Substitutions in a minibinder against a glycosyl hydrolase family 32 protein

The surface covered by this binder was a stretch of β-strands, where exposed phenylalanines sat beside acidic side chains, together with nearby loops and helical segments from both ends of the chain. It belonged to a glycosyl hydrolase family 32 C-terminal domain-containing protein from Bacillales, and the sequence used may be just one domain of that protein.

Target sequence: MVPVEELQKLRNEYIFVPETNISEKITLQHIQGECLEIIAEFSLNERSAEKFGIHVRCSLDGQEKTSVIYDVKDGKIYVDRNYSGKGEGGIRTSVVHGNHDSIKLHLFIDRSSLELFVNDGETVMTTRIYPDPLSTSVELFSEGGVANLIKLDSWTLNDIWR

Starting binder, 67 residues: VNNVNIGQFSSPAGRIALAAALVKGDDELFEELLALALRYDEADGDEEKQSEIMKEAYKIYRERIER

Computed backbone of the complex, before any changes:
Amino acid sequence: MVPVEELQKLRNEYIFVPETNISEKITLQHIQGECLEIIAEFSLNERSAEKFGIHVRCSLDGQEKTSVIYDVKDGKIYVDRNYSGKGEGGIRTSVVHGNHDSIKLHLFIDRSSLELFVNDGETVMTTRIYPDPLSTSVELFSEGGVANLIKLDSWTLNDIWR
Amino acid sequence: VNNVNIGQFSSPAGRIALAAALVKGDDELFEELLALALRYDEADGDEEKQSEIMKEAYKIYRERIER
């Protein structure tokens, strides 16, 4: 048994987003930070979008972002860091295995990394990014139609171990 | 109060998993996750290898901590 109170010292500022539809872009109010944990589940059955996902480390002016993109047509997850600030840039990709009714994106974000676990770790990509410290916003997006967010949980992460 | 410097490890998911193992008092789990965190840092610059290490760590975390 793991006491819930002790785990709360690692995670702070919990925000819950209930089921919602995404027709283009939604900036998640009250969710911001350099160091975040996000668990987002999207329906694969109740959508018309061809692509959808999450932008993190977004700047206020819209010029900087790191994108996690699920492409329904090819069944692949992408991490696009071409707009992630300093660093090499590029797009990393991996196949999302299995036949699922939803896709769960579990992200751990800090100052210089994005760790992505898809469907409870069936697909994993860790990626180095070097964004501006002020790029702290989070957005949900869809392309080619409407995406359905089943739910999203977020926490700011405590950096007490440094 | 432990003296382990978890903050030295570069993986945020890894740091959280190590901290959770400490809170749980599961020394065997802590040692398993510590070995993975060290391998992760040794693989710096090889994102594919780091991703495979984190896949293993995530599986252990889900099975042993979040039950």

Nothing was measured at the bench: every structure was predicted, and every effect was judged from the computed interface.

At the start, the binder's first helix began over target F108, D110 and E115 and ran toward target L10 and W161. Its third helix lay along the target from R92 and T126 to H106 and D120, while the second contributed Y40. Each mutant was built on, and compared with, the current lead, meaning the best design up to that point.

1. I16M/V23L made the modelled interaction stronger than in the starting design. Both positions lay in the binder's first helix. I16 had rested against target F108 and L157, whereas methionine met F108 and L10. At position 23, valine had touched target E6, and leucine reached target L7 instead. The longer side chains probably gave better access to the target's helical leucines, although neither substitution was tested alone. The pair became the current lead.

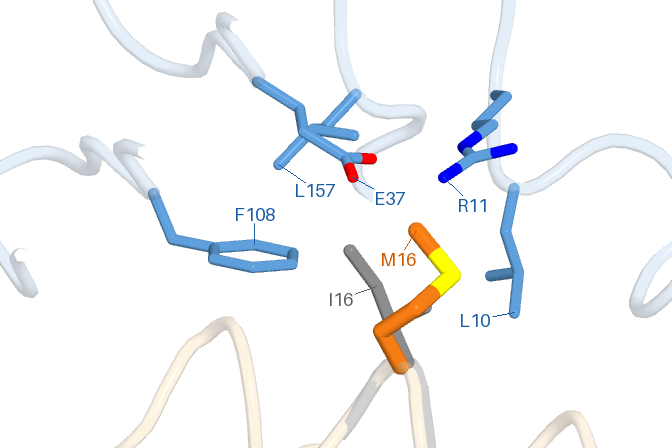
Binder substitution I16M, with the old side chain in gray, the new one in orange, and target L10, R11, E37, F108 and L157 in blue. The close-ups each come from a single predicted structure, whose polar contacts are dashed; only those that persist from model to model count as bonds in the text.

2. S51W/E66M was predicted to be helpful. In the third helix, tryptophan kept the serine's contact with target M125 and a hydrogen bond to the T126 backbone, while spreading across target R92, V124 and T126. M66 settled against target H106, where glutamate had found no lasting partner. Binder Y40 also moved its hydrogen bond from target E115 to T126, and binder E47 lost its salt bridge to target R81. Extra buried surface at either substituted position could explain the gain, and both were carried forward.

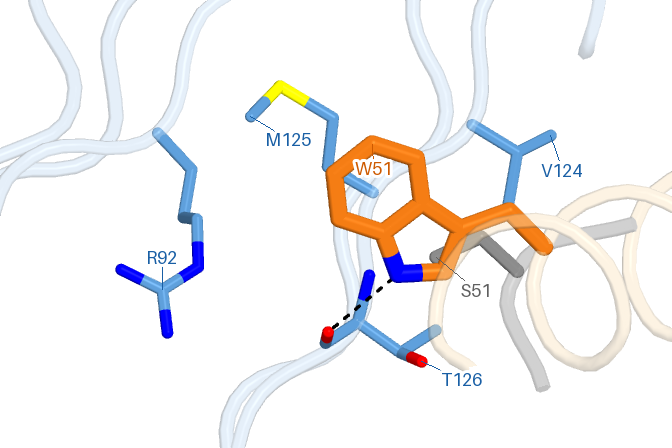
S51W in the binder, beside target R92, V124, M125 and T126.

3. P12D/D44Y was far less likely to bind, by the model, and could not be placed reliably on the target. P12, at the start of the first helix, had nestled among target F108, D110 and E115, and the binder's loop residue D44 had paired with target R128. An aspartate facing these carboxylates would be expected to repel them, and tyrosine cannot supply a salt bridge, so either could have been responsible. Neither was kept.

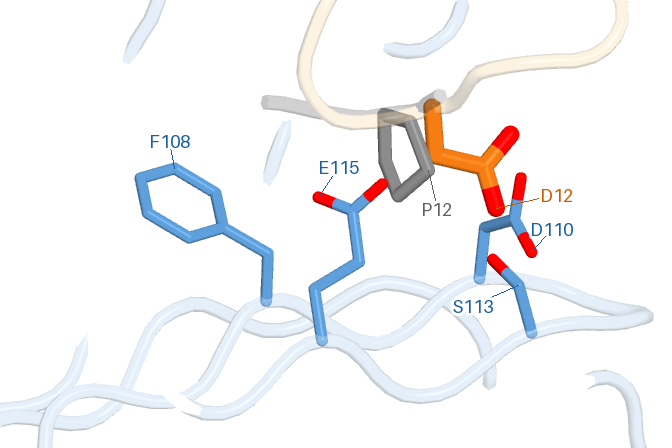
P12D laid onto the earlier design's pose, with target F108, D110, S113 and E115.

4. K55S/Y58K was computed to be highly unfavorable, with no dependable binding mode. In the current lead's third helix, K55 had hydrogen-bonded to the backbone of target E122 and lain along E122 and V124. Y58 had hydrogen-bonded to target H106 and filled the space among H106, F117, D120 and G121. Serine presumably lacked the reach for the first role, and lysine the flat ring for the second. The current lead stood.

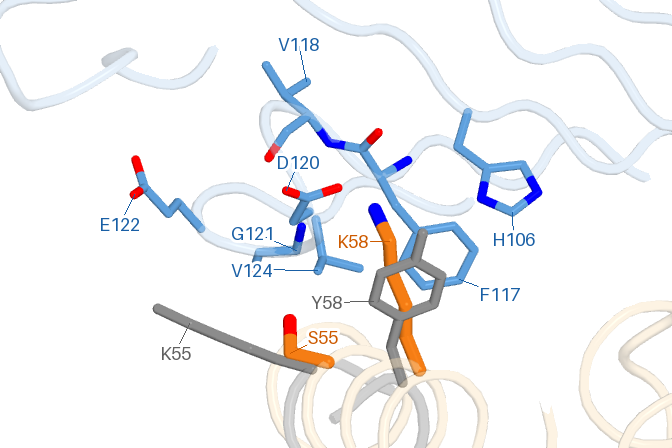
Y58K and K55S superimposed on the earlier pose, near target H106, F117, D120, E122 and V124.

5. With Q8L, the modelled interaction became much weaker. Neither glutamine nor leucine at this binder loop position touched the target consistently. The losses appeared at the other end of the chain, where binder I65 gave up its backbone hydrogen bond to target V4 and binder M66 left target H106. The local contacts did not explain this result, and Q8 was retained.

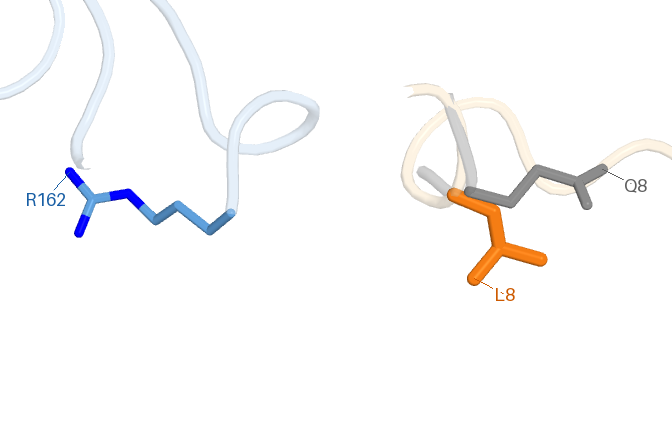
The binder's Q8L substitution, shown with target R162.

6. K55N/M66G was predicted to be very harmful, and no trustworthy complex emerged. Asparagine may have been too short to reproduce the lysine's contacts with target E122 and V124. Glycine removed the side chain that had leaned on target H106, and its flexibility could also have frayed the end of the third helix. The two effects could not be separated, and both substitutions were dropped.

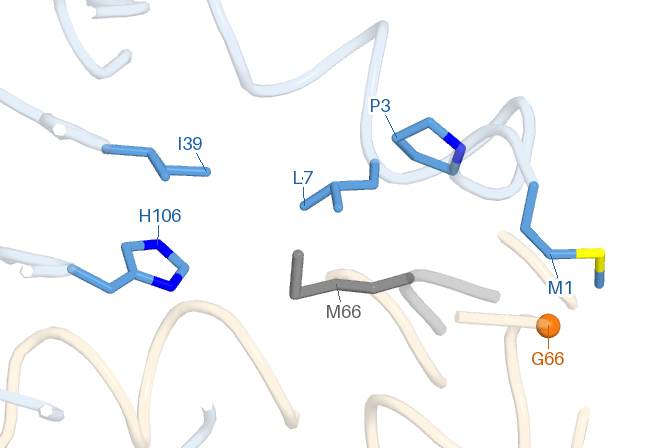
M66G overlaid on the earlier pose, with target M1, P3, L7, I39 and H106.

7. E47M/R62P greatly weakened the modelled interaction. Methionine still lay against target R92 but could not replace the glutamate's salt bridge to it. Further along the third helix, R62 had formed a salt bridge with target D120, whereas proline made no persistent contact. Proline also lacks the amide hydrogen that a helix relies on, so backbone strain may have added to the lost charge pairing. The current lead was unchanged.

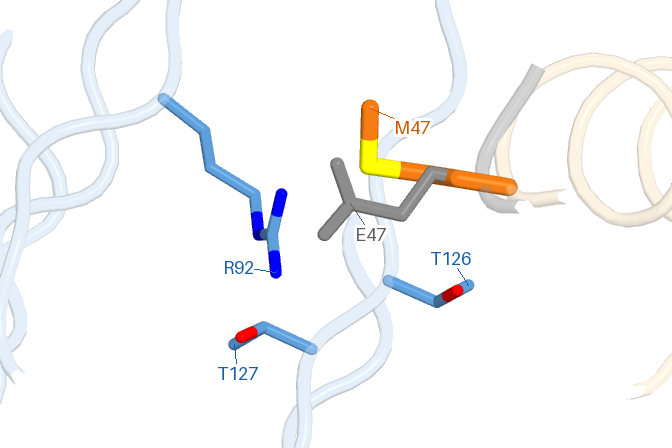
Binder E47M alongside target R92, T126 and T127.

8. I6V/M16I was less likely to bind, by the model. The binder's loop residue I6 had rested on target W161, which the shorter valine only grazed. Restoring isoleucine at position 16 preserved contact with target F108 and L157 but lost L10. This agreed with the idea that methionine's reach was useful, though the accompanying valine prevented a clean test. The mutant was set aside.

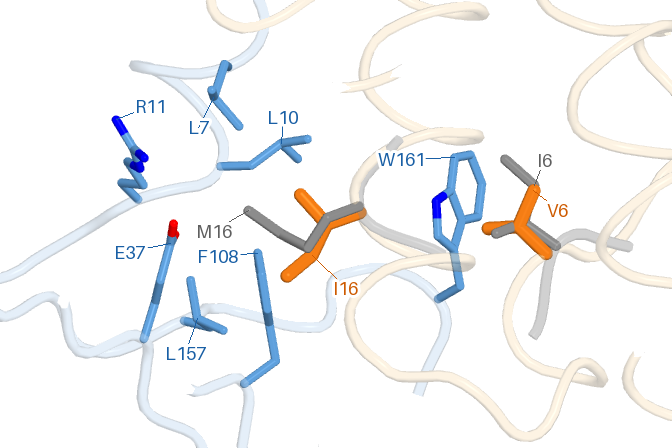
M16I and I6V with the surrounding target residues, including L7, L10, F108, L157 and W161.

9. K24M was computed to be favorable. Lysine at this first-helix position had touched target E6, and methionine kept that contact while adding target V4. A similarly long side chain without the charged tip probably suited the valine's nonpolar surface better. As the only substitution, K24M could be credited with the gain, and it joined the current lead.

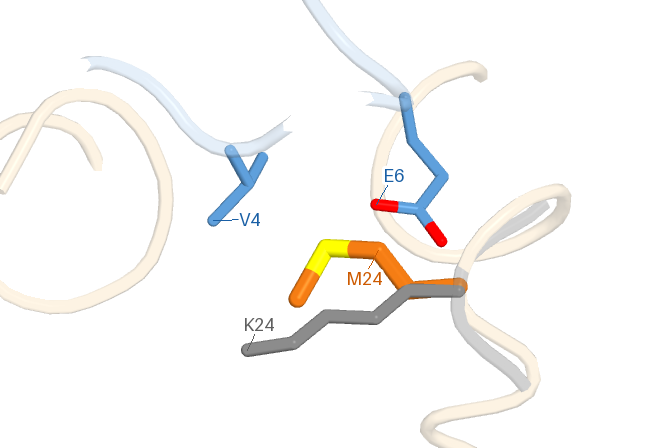
K24M in the binder, next to target V4 and E6.

10. For D44S/Y58A, the predicted effect was severely harmful. Binder position 44 had no stable target partner in this lead or in the mutant. Alanine at 58 still touched target F117 but lost the tyrosine's hydrogen bond to H106 and its contacts with H106, D120 and G121. Binder W51, K55 and Y61 also slipped from target V124, E122 and F108, respectively. The missing ring seemed the likelier cause, though it was not isolated. Neither substitution was adopted.

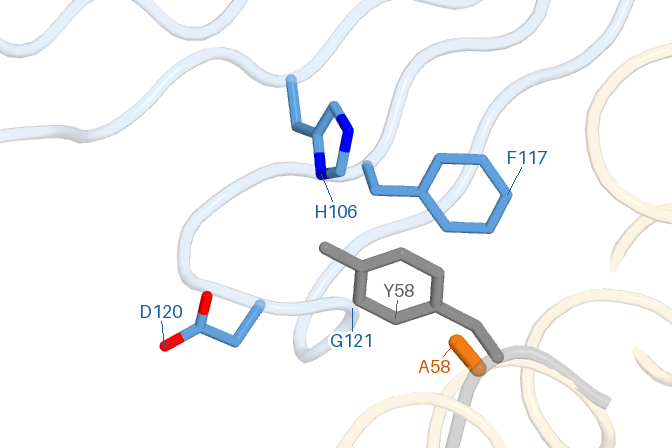
Binder Y58A among target H106, F117, D120 and G121.

11. A13L left the design much less likely to bind, with the model unable to settle on a convincing complex. This first-helix alanine had sat against target F108 and F117 while its backbone hydrogen-bonded to target E115. Where the main chain approached so closely, there was probably room for a methyl group and little more, however well leucine's chemistry might suit phenylalanines. Alanine stayed.

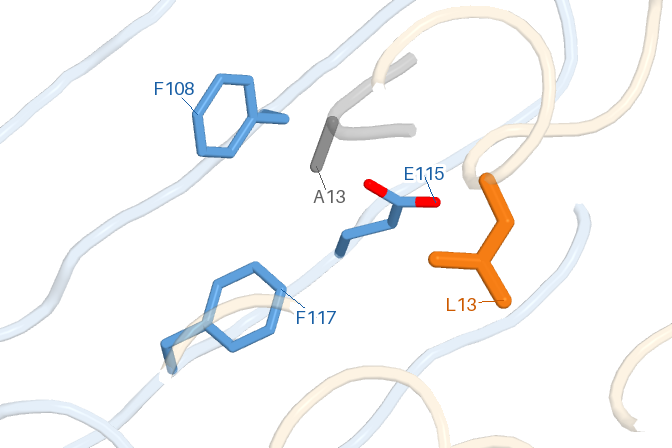
A13L placed on the earlier design's pose, with target F108, E115 and F117.

12. K55T/Y61L made the modelled interaction far weaker. Threonine lost the hydrogen bond to the target E122 backbone and merely brushed G121 and V124. Y61, also in the third helix, had spanned target L7 and F108, but leucine scarcely reached F108. Binder M16 and E47 additionally lost their packing against target L10 and R92. Both replacements appeared too short for their sites, and the current lead held.

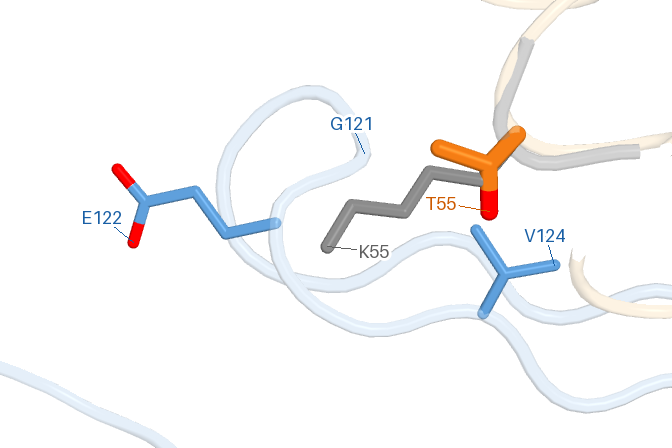
The binder's K55T substitution, with target G121, E122 and V124.

13. E47I/I65V came out as unfavorable in the computation. Isoleucine gave up the salt bridge to target R92 and made only glancing contact with R92 and T126, while binder M54 lost touch with T126. Near the end of the third helix, V65 preserved both the backbone hydrogen bond to target V4 and the contact with target L7. That pointed tentatively to position 47. The pair was not carried forward.

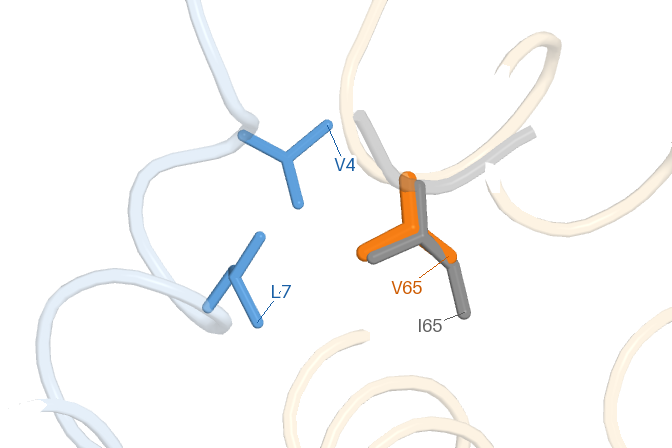
Binder I65V beside target V4 and L7.

14. R15S was predicted to be strongly harmful. This first-helix arginine had formed a salt bridge with target D110 and lain against target W161 and R162, whereas serine kept only the W161 contact. Binder E47 and M54 also lost packing against target R92 and V124. Arginine's pairing and reach apparently outweighed any repulsion from the like-charged R162, and it was retained.

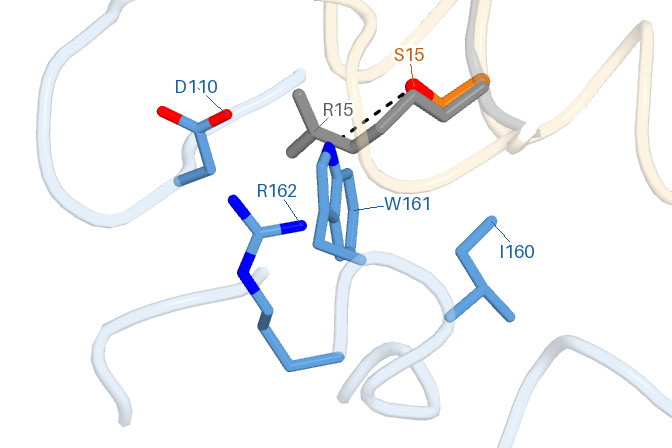
R15S in the binder, with target D110, I160, W161 and R162.

15. S10L/Y61F was, by the model, far less likely to bind. The binder's loop serine had lightly touched target D110, S113 and R128, and leucine made no regular contact. Phenylalanine at 61 kept the tyrosine's contacts with target L7 and F108. Binder S11, P12 and R15 even gained contacts, although M54 left target T126. Leucine may have suited the polar surroundings poorly, but the contacts did not account for so large a drop. The current lead remained.

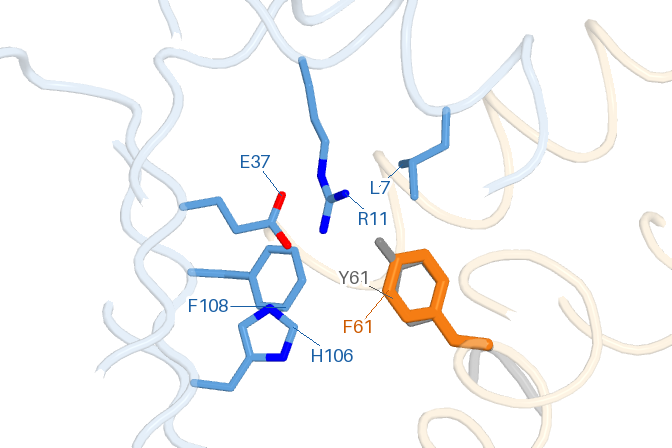
Binder Y61F with target L7, R11, E37, H106 and F108.

16. Y40L/Y61L was computed to be very unfavorable. In the second helix, leucine lost the hydrogen bond from Y40 to target T126 and found no replacement. L61 abandoned target L7 and F108 and only skimmed V4, while binder M54 parted from target V124. Leucine again seemed a poor stand-in for the ring at 61, although the change at 40 may have contributed. Both tyrosines were kept.

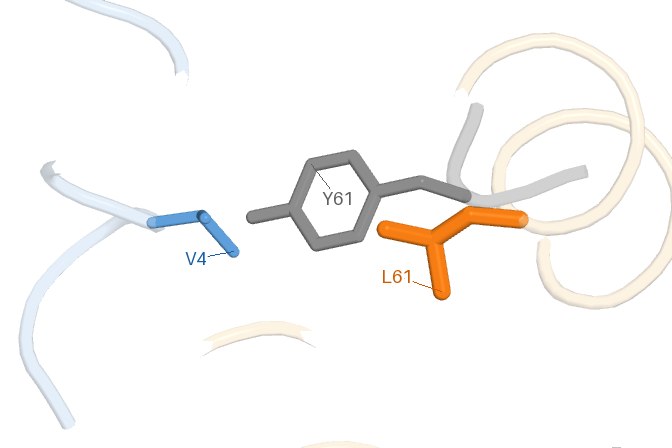
Y61L near target V4, with the old binder laid onto the new pose.

The best design overall was mutant 9, which carried I16M/V23L/K24M/S51W/E66M. Its modelled interaction was much stronger than that of the starting binder, and its interface was predicted with confidence.

Final binder: VNNVNIGQFSSPAGRMALAAALLMGDDELFEELLALALRYDEADGDEEKQWEIMKEAYKIYRERIMR

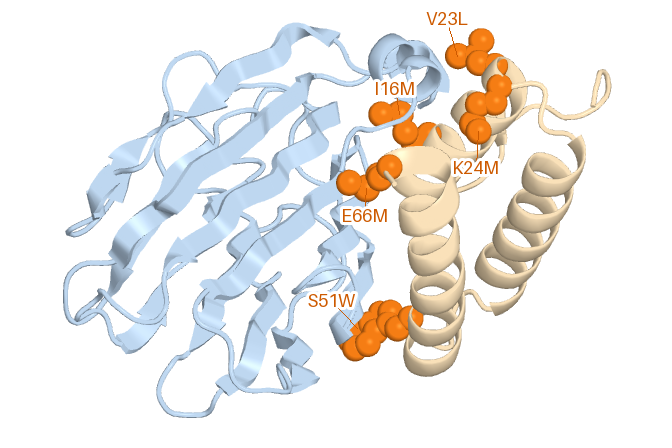
The whole final complex, with the target in pale blue, the binder in pale orange, and side chains that differ from the start as orange spheres.

For the binder's first helix, the predictions favored a close fit over target F108, E115 and F117, with compact P12 and A13, followed by an arginine at 15 to pair with target D110. Beyond that, they favored long nonpolar side chains at 16, 23 and 24, reaching the target's N-terminal segment from V4 to L10.

Along the third helix, they favored broad aromatic residues: W51 across target R92 and V124 to T126, Y58 between target H106 and F117, and Y61 over target L7 and F108. The preferred design also had M66 against target H106, salt bridges from E47 and R62 to target R92 and D120, and hydrogen bonds from K55 and the second helix's Y40 to the target's E122 backbone and T126. Most of these preferences were inferred from paired substitutions, since only positions 8, 13, 15 and 24 were tested singly.

The predictions argued against bulk at binder position 13, an acid at 12, shortening the long or aromatic interface residues, removing salt bridges, and putting proline or glycine in the third helix. Both mutants with leucine in the loop before the first helix also fared badly, so a position with little target contact was not necessarily free to change.